# Fitting a minibinder to an FeoC domain protein

A tryptophan, flanked by a histidine and lying near an isoleucine, marks a largely helical site on the transcriptional regulator HTH-type FeoC domain-containing protein from Alphaproteobacteria. Methionines and positively charged side chains make up much of the remaining site.

Target sequence: MLILELKKYIMEHPRVSLLEITKKFNLSGEQARNMLDHWVERGKLDRFKPTQICGGCKCVNDECLVLSMELYTWNKV

Starting minibinder, 81 residues: DIYYDLIKRAVNLNDLRVMERVKRTVRRAVRGMSRRELERLLRIVERVGDDADREGKGDDENIKFFMADASTIVYDQLAAN

Computed backbone of the complex, before any changes:
């Protein structure tokens, strides 16, 4: 079951990105966020967004892709 | 196995009230389980999930989140022991 495999992967890989999850499991960002939101809302998963000033910076090649990255860490508490 | 039947019934009914009752039952039951029993219960949860995939139910919102919650209840108890 995909959601159970995703849970195990996140538990084993601290600070995993949304991009890594979408590639590992062949998901769209929307499909991945549907499952991740469930755990974030319940306090099981921390979501970290990069603090970036792209609105005041130059986006060069892949830098805007970095701004879309979200990092996830499973809370063991 | 009684836990397989309990969890599978909640999935088959696809009813949030039944799912909440089953989660409460599992949460209470794991407190008295040994590590071996908890690992067996994890395999039961995985088996029900595999059955759901074979039945074309693996993407159902109620079912997938119920299964995720059942897995978390068992993992949380394993971590506490």
């Amino acid at each position: 079951m995909l959601i159970l495999e995703l849970k195990k992967y996140i538990m084993e890989h601290p600070r995993v990105s949304l991009l890594e999850i979408t590639k590992k499991f062949n998901l769209s960002g929307e499909q991945a966020r549907n499952m991740l939101d469930h755990w974030v809302e319940r306090g099981k998963l921390d979501r970290f967004k990069p603090t970036q000033i792209c609105g005041g910076c130059k986006c060069v090649n892949d830098e805007c892709l970095v701004l879309s990255m979200e990092l996830y860490t499973w809370n063991k508490v | 196995d009684i836990y397989y039947d309990l969890i599978k019934r909640a999935v088959n009914l696809n009813d949030l009230r039944v799912m909440e009752r089953v989660k409460r039952t599992v949460r209470r039951a794991v407190r008295g389980m040994s590590r071996r029993e908890l690992e067996r219960l994890l395999r039961i949860v995985e088996r029900v999930g595999d059955d759901a995939d074979r039945e074309g139910k693996g993407d159902d919102e109620n079912i997938k989140f119920f299964m995720a919650d059942a897995s978390t209840i068992v993992y949380d108890q394993l971590a506490a022991n």

All structures here are computer models, and every effect on binding is predicted from them rather than measured.

The binder meets the target mainly through helix 4, with support from helix 3. Each step swaps one or more binder residues and is compared with the working design, the best so far.

## Step 1: Asp50Pro/Phe65Leu

Asp50 in helix 3 grazes target Met1, while Phe65 in helix 4 rests against target Ile3, Asn34, Met35 and His38. The variant ranks far lower and is dropped. No reliable complex emerges. Proline may disrupt the helix, and leucine may cover less surface than the ring.

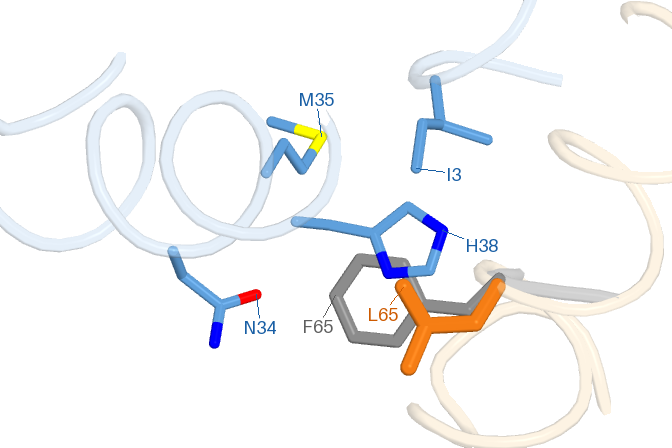
Phe65Leu laid onto the earlier pose, with the old side chain gray, the new one orange, and target Ile3, Asn34, Met35 and His38 blue. Here and below, any dashes link polar atoms that lie close in one sampled model; the text goes by what most predictions agree on, which may be fewer bonds.

## Step 2: Glu46Lys/Gly49Ala/Met67Ile/Asp76Leu

Glu46 and Asp76 form salt bridges with target Lys8 and Lys44, respectively. Gly49 skims target Met1, and Met67 leans on it. Predicted affinity falls sharply, so the swaps are discarded. The binder's placement becomes uncertain, plausibly because both lysines lose their acidic partners.

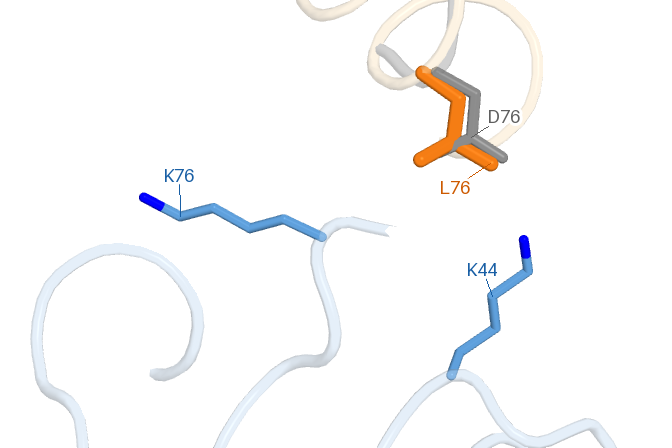
Asp76Leu overlaid on the earlier pose beside target Lys44 and Lys76.

## Step 3: Phe65Tyr/Asp69Leu

Phe65 covers the patch around target Ile3, and Asp69 hydrogen-bonds to target His38. This pair underperforms badly in silico and is set aside. With no dependable pose, one can only suspect an awkwardly buried hydroxyl or the missing hydrogen bond.

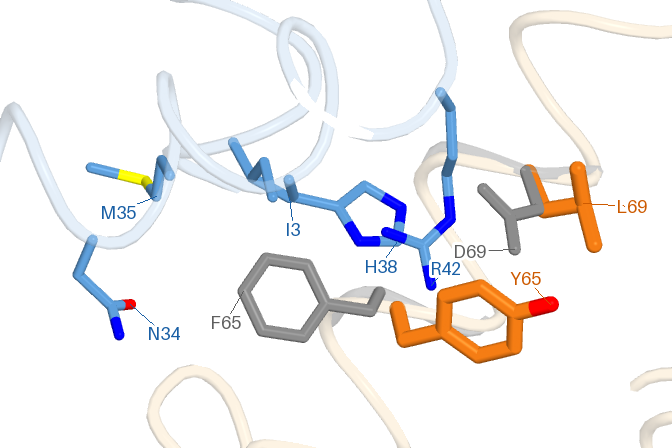
Phe65Tyr/Asp69Leu on the earlier pose, near target Ile3, His38 and Arg42.

## Step 4: Glu61Asn/Ile63Val/Ala68Met/Asp69Glu

Along helix 4, Glu61 brushes target Asn34 and Ile63 brushes target Met1. Ala68 nestles against target Ile3 and Trp39, and Asp69 bonds to target His38. The set is predicted to impair binding severely and is rejected. Its docking is unresolved, though methionine may be too long for the space alanine occupies.

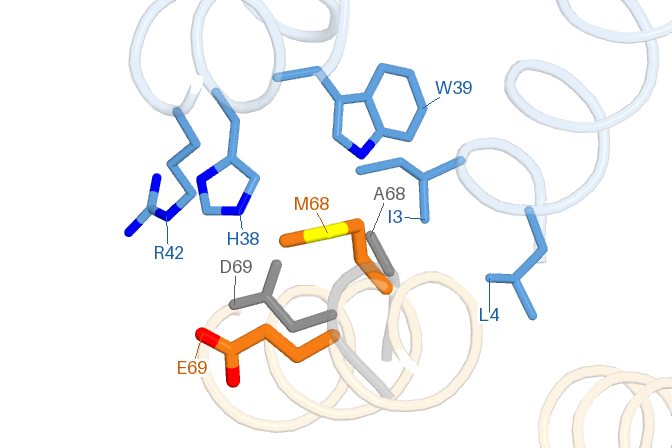
Ala68Met/Asp69Glu with target Ile3, His38, Trp39 and Arg42.

## Step 5: Glu46Asp/Phe65Asn

Glu46 reaches from helix 3 to target Lys8, and Phe65 lies across target Ile3 and Met35. The variant is predicted to bind much more weakly and is not kept. No clear pose results. A small polar amide probably substitutes poorly for a hydrophobic ring.

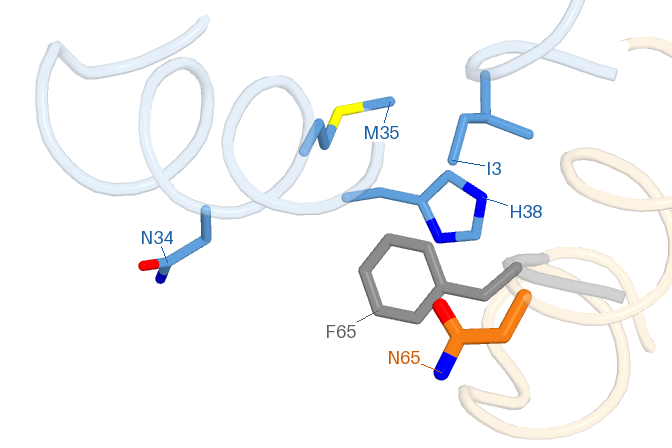
Phe65Asn among target Ile3, Asn34, Met35 and His38.

## Step 6: Phe65Glu/Met67Ile

Phe65 and Met67 provide nonpolar contact around target Ile3 and Met1, respectively. Replacing both ranks far lower, leaving the working design unchanged. The complex cannot be modelled with confidence. Burying a carboxylate could be costly, as could trading flexible methionine for branched isoleucine.

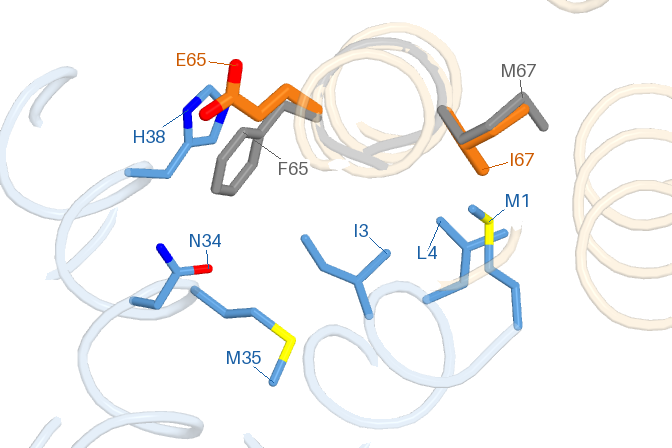
Phe65Glu/Met67Ile superimposed on the earlier pose, with target Met1, Ile3 and His38.

## Step 7: Glu46Asp/Lys64Arg/Phe65Leu/Asp69Thr

Lys64 in helix 4 lies along target Ile3 and hydrogen-bonds to target Asn34, and Phe65 touches both. Glu46 and Asp69 engage target Lys8 and His38, respectively. Predicted affinity falls steeply and the set is dropped. No trustworthy pose remains to separate the loss of the ring from the polar changes.

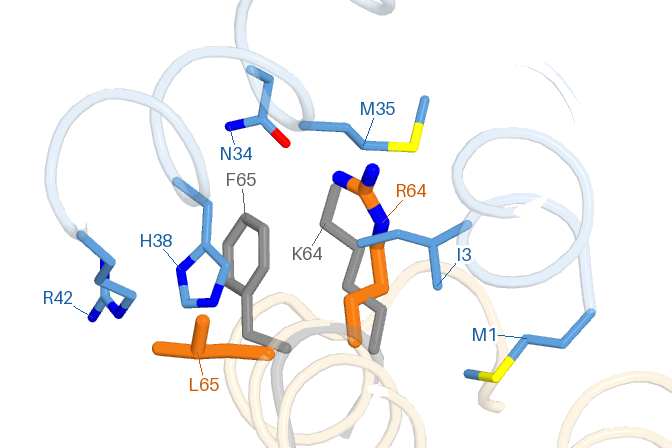
Lys64Arg/Phe65Leu on the earlier pose, facing target Ile3, Asn34 and His38.

## Step 8: Phe65Met/Ala68Leu

Phe65 and Ala68, about a helical turn apart, share target Ile3, and the alanine also meets target Trp39. The variant underperforms heavily in silico and is discarded. It finds no convincing placement although both positions stay hydrophobic, which suggests that shape matters too.

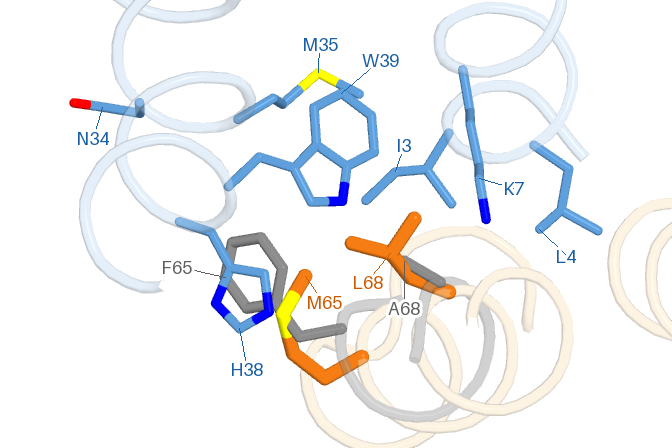
Phe65Met/Ala68Leu against target Ile3, Met35, His38 and Trp39.

## Step 9: Asp1Ser/Lys64Met

The binder's Asp1 sits in a loop without lasting target contact, whereas Lys64 contacts target Ile3 and Asn34. The pair is predicted to improve binding and enters the working design. Met64 stays against target Ile3 but lacks the hydrogen bond, and Phe65 loses contact with target Met35. An uncharged chain may suit this nonpolar spot better than lysine, though neither swap is tested alone.

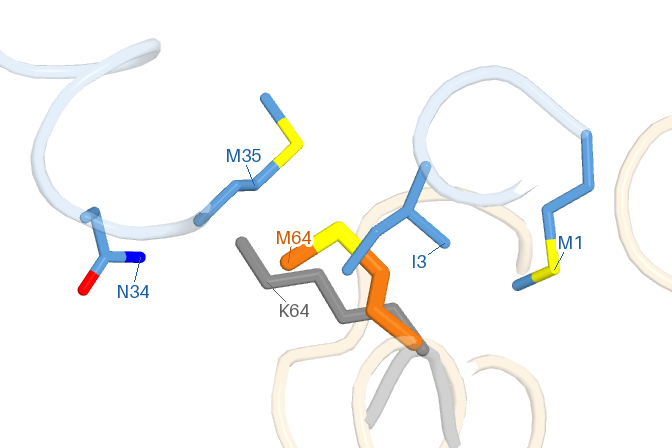
Lys64Met beside target Met1, Ile3, Asn34 and Met35.

## Step 10: Tyr75Pro

Tyr75, late in helix 4, rests on target Met11. Proline ranks lower, so tyrosine stays. Pro75 only grazes target Lys7. Binder Ser71 switches from packing against that lysine to hydrogen-bonding with it, and Met64 gains target Met35. These gains apparently cannot offset the lost packing and the strain proline tends to put on a helix.

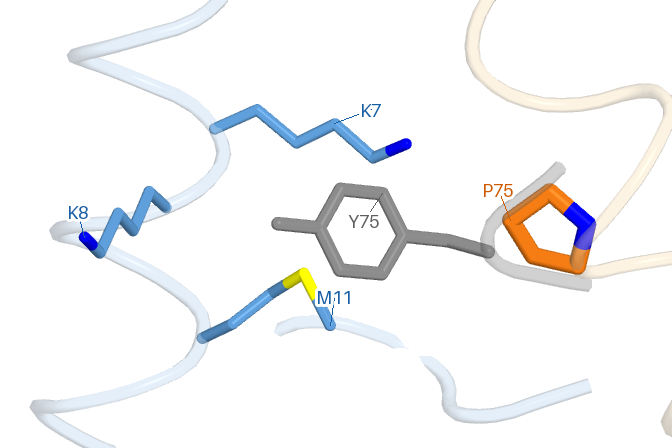
Tyr75Pro near target Lys7, Lys8 and Met11.

## Step 11: Leu13Gln

Leu13 lies in helix 1 and makes no persistent contact with the target. Predicted affinity rises, and the swap is carried forward. Gln13 makes no such contact either, so the interface does not explain the gain.

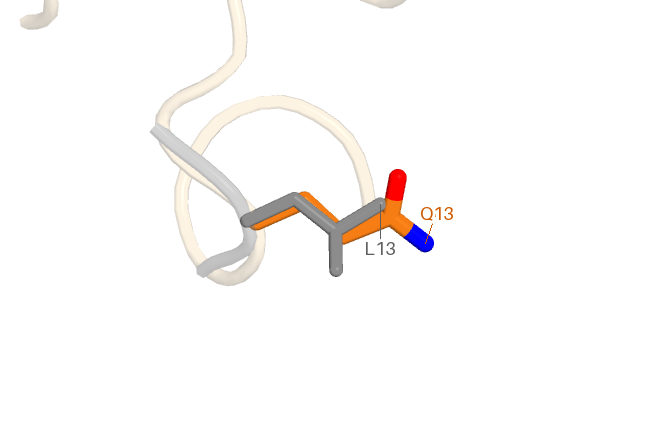
Leu13Gln, with no target residue close enough to draw.

## Step 12: Ala68Val

Ala68 sets its methyl group against target Ile3 and Trp39. With valine, the design is predicted to bind far more weakly, so alanine remains. This lone swap is enough to leave the pose undetermined. The likely cause is a tight space, consistent with the earlier methionine and leucine variants.

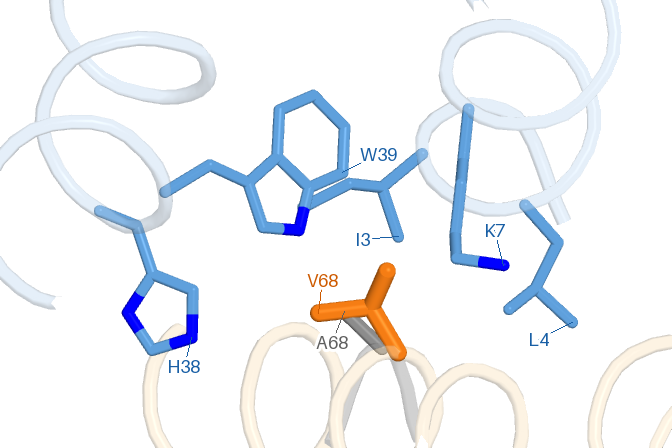
Ala68Val beside target Ile3, Leu4 and Trp39.

## Step 13: Ala68Ile/Thr72Trp

Ala68 faces target Ile3 and Trp39, and Thr72, a turn further on, touches target Lys44. The pair ranks far lower and is rejected. No credible complex appears. Crowding at binder position 68 could suffice, so the effect of the added tryptophan is unknown.

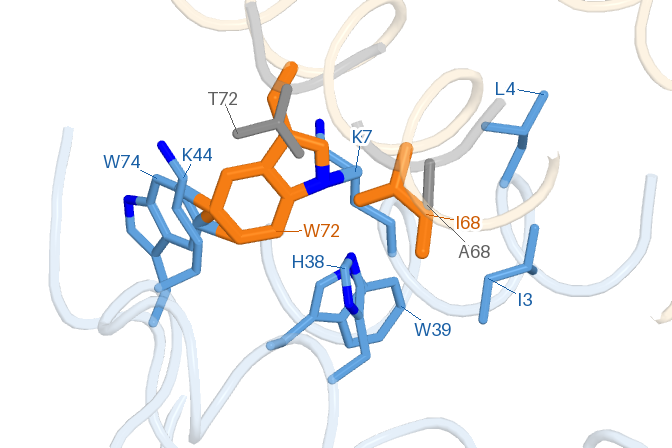
Ala68Ile/Thr72Trp with target Ile3, Trp39, Lys44 and Trp74.

## Step 14: Glu61Thr/Met64Lys/Phe65Val/Asp76Asn

In the working design, Glu61 now hydrogen-bonds to target Asn34. Met64 and Phe65 cover target Ile3, and Asp76 pairs with target Lys44. These swaps are predicted to impair binding greatly, and none is kept. The pose is uncertain, perhaps because nonpolar packing and a salt bridge are sacrificed together.

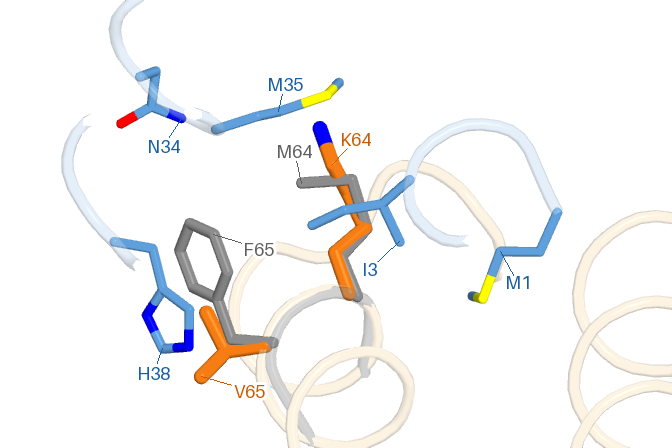
Met64Lys/Phe65Val laid over the earlier pose, with target Ile3, Asn34 and His38.

## Step 15: Asp53Gly/Thr72Ser

Asp53 in helix 3 lies against target Met1 and hydrogen-bonds to its backbone, while Thr72 meets target Lys44. The variant underperforms in silico and is dropped. Gly53 holds no contact and Ser72 merely skims target Lys7 and Trp74, although binder Ile63 and Met64 settle onto target Met1. The smaller residues probably give up more than this rearrangement recovers.

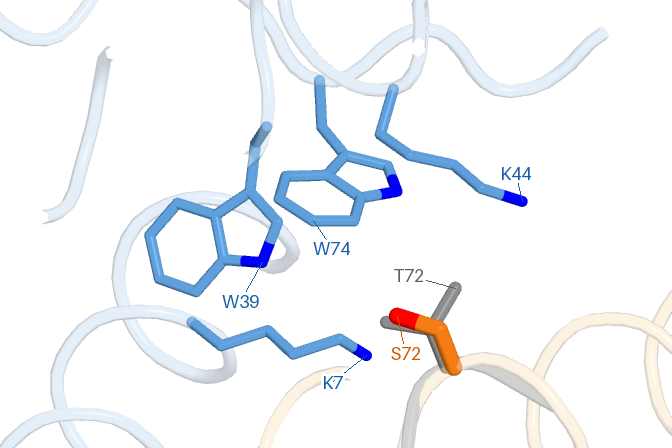
Thr72Ser among target Lys7, Trp39, Lys44 and Trp74.

## Step 16: Arg36Ala

Arg36 in helix 3 has no stable partner on the target. Predicted affinity is essentially unchanged, and the working design keeps arginine. Alanine also lacks a partner, suggesting that this position contributes little to the interface.

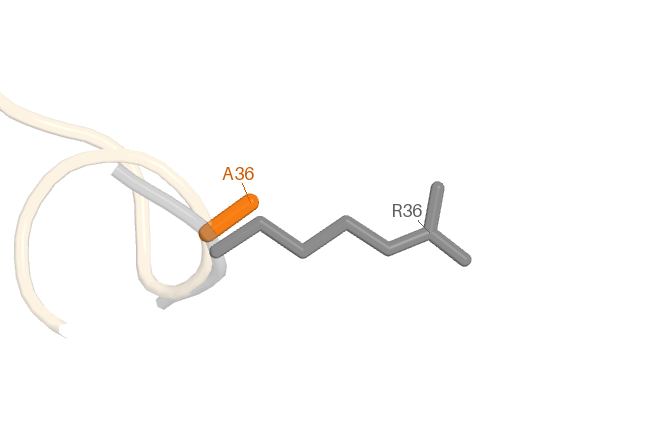
Arg36Ala, with no target residue within drawing range.

## Step 17: Glu61Gln/Ser71Ala/Val74Ile/Tyr75Asp

On helix 4, Glu61 bonds to target Asn34, Ser71 leans on target Lys7 and Tyr75 on target Met11, while Val74 has no regular contact. The variant is predicted to bind more tightly and becomes the working design.

Asp75 still touches target Met11 and adds a salt bridge to target Lys7. Gln61 preserves the hydrogen bond, Ala71 brushes target Leu4 and Lys7, and Ile74 remains unengaged. The new charge pair is a plausible cause on this lysine-rich surface, but no variant isolates it.

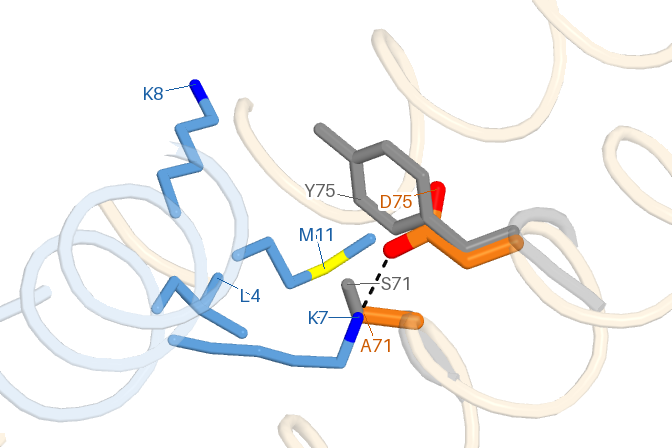
Ser71Ala/Tyr75Asp facing target Leu4, Lys7, Lys8 and Met11.

## Step 18: Glu46Asp/Ala68Leu/Ala71Gly/Asp76Ala

Glu46 and Asp76 pair with target Lys8 and Lys44. Ala68 abuts target Ile3 and Trp39, and Ala71 lightly meets target Leu4 and Lys7. The set ranks far lower and is discarded.

Asp46 keeps its salt bridge, Ala76 has none, and Gly71 grazes target Lys7. Leu68 retains alanine's partners and also reaches that lysine. Binder Gln61 and Phe65 lose target Asn34, while target Arg42 gains a bridge to binder Asp69 but lies near the like charge of binder Lys23. Leucine may be nudging the helix out of place, compounding the lost bridge.

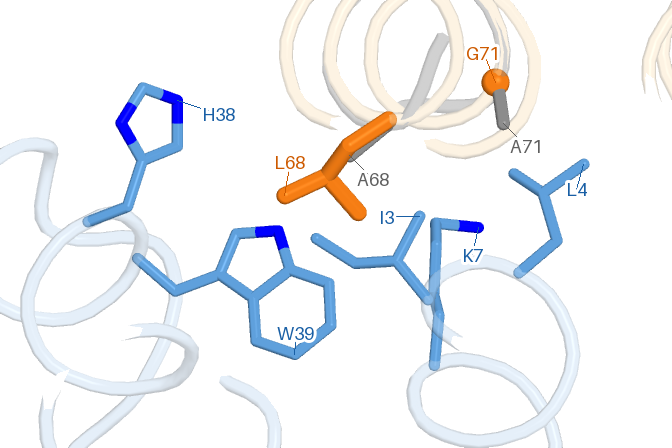
Ala68Leu/Ala71Gly with target Ile3, Leu4, Lys7 and Trp39.

## Step 19: Glu46Gln/Asp53Phe/Gly58Ala/Phe65Arg

Glu46 pairs with target Lys8, Asp53 bonds to target Met1, and the loop residue Gly58 skims that methionine. Phe65 covers target Ile3, Asn34 and His38. Predicted affinity falls drastically, and the swaps are rejected. No reliable pose results, possibly because acids are removed and a positive charge replaces the ring, opposite an already basic site.

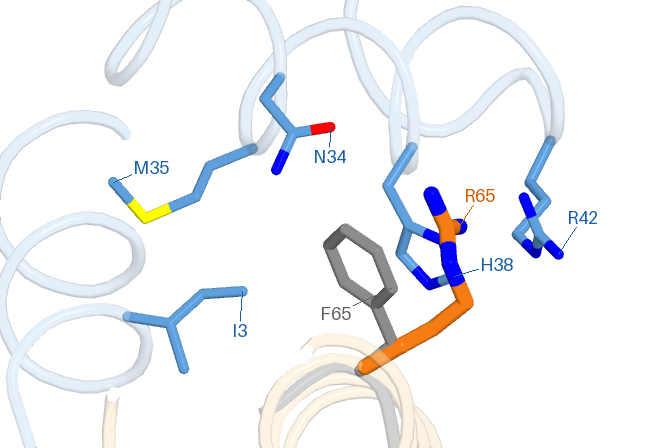
Phe65Arg placed on the earlier pose, near target Ile3, His38 and Arg42.

## The resulting design

The best design overall comes from step 17 and ranks far higher than the start. It carries Asp1Ser/Leu13Gln/Glu61Gln/Lys64Met/Ser71Ala/Val74Ile/Tyr75Asp, and its interface is modelled with confidence.

Final sequence: SIYYDLIKRAVNQNDLRVMERVKRTVRRAVRGMSRRELERLLRIVERVGDDADREGKGDDQNIMFFMADAATIIDDQLAAN

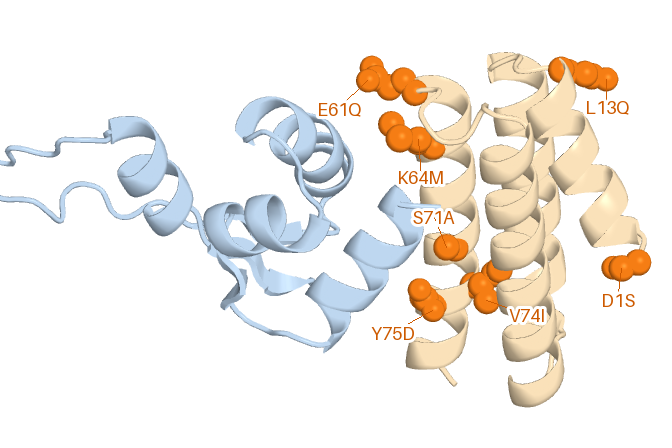
The final complex, with the target pale blue, the binder pale orange, and side chains that differ from the start as orange spheres.

## What this target wants from a binder

The predictions favor a closely fitted nonpolar center on binder helix 4. Met64, Phe65 and Ala68 surround target Ile3, with Ala68 also meeting target Trp39 and Met67 covering target Met1. The clearest preference is for a small residue at position 68, where valine alone is very costly. Phenylalanine appears preferred at 65, since every variant replacing it ranks far lower, although each also carries other swaps.

Around that center, the models favor acids opposite lysines: binder Glu46, Asp75 and Asp76 pair with target Lys8, Lys7 and Lys44, respectively. Binder Asp53, Gln61 and Asp69 supply hydrogen bonds to the target's Met1 backbone, Asn34 and His38, and Thr72 rests on target Lys44. Support for these positions comes largely from modelled contacts and combined swaps, so their individual worth is less certain. Gln13 is favored too, for reasons the contacts do not reveal.

The predictions argue against enlarging Ala68, replacing the Phe65 ring, stripping away the acids that face the target, and putting proline into the contacting helices.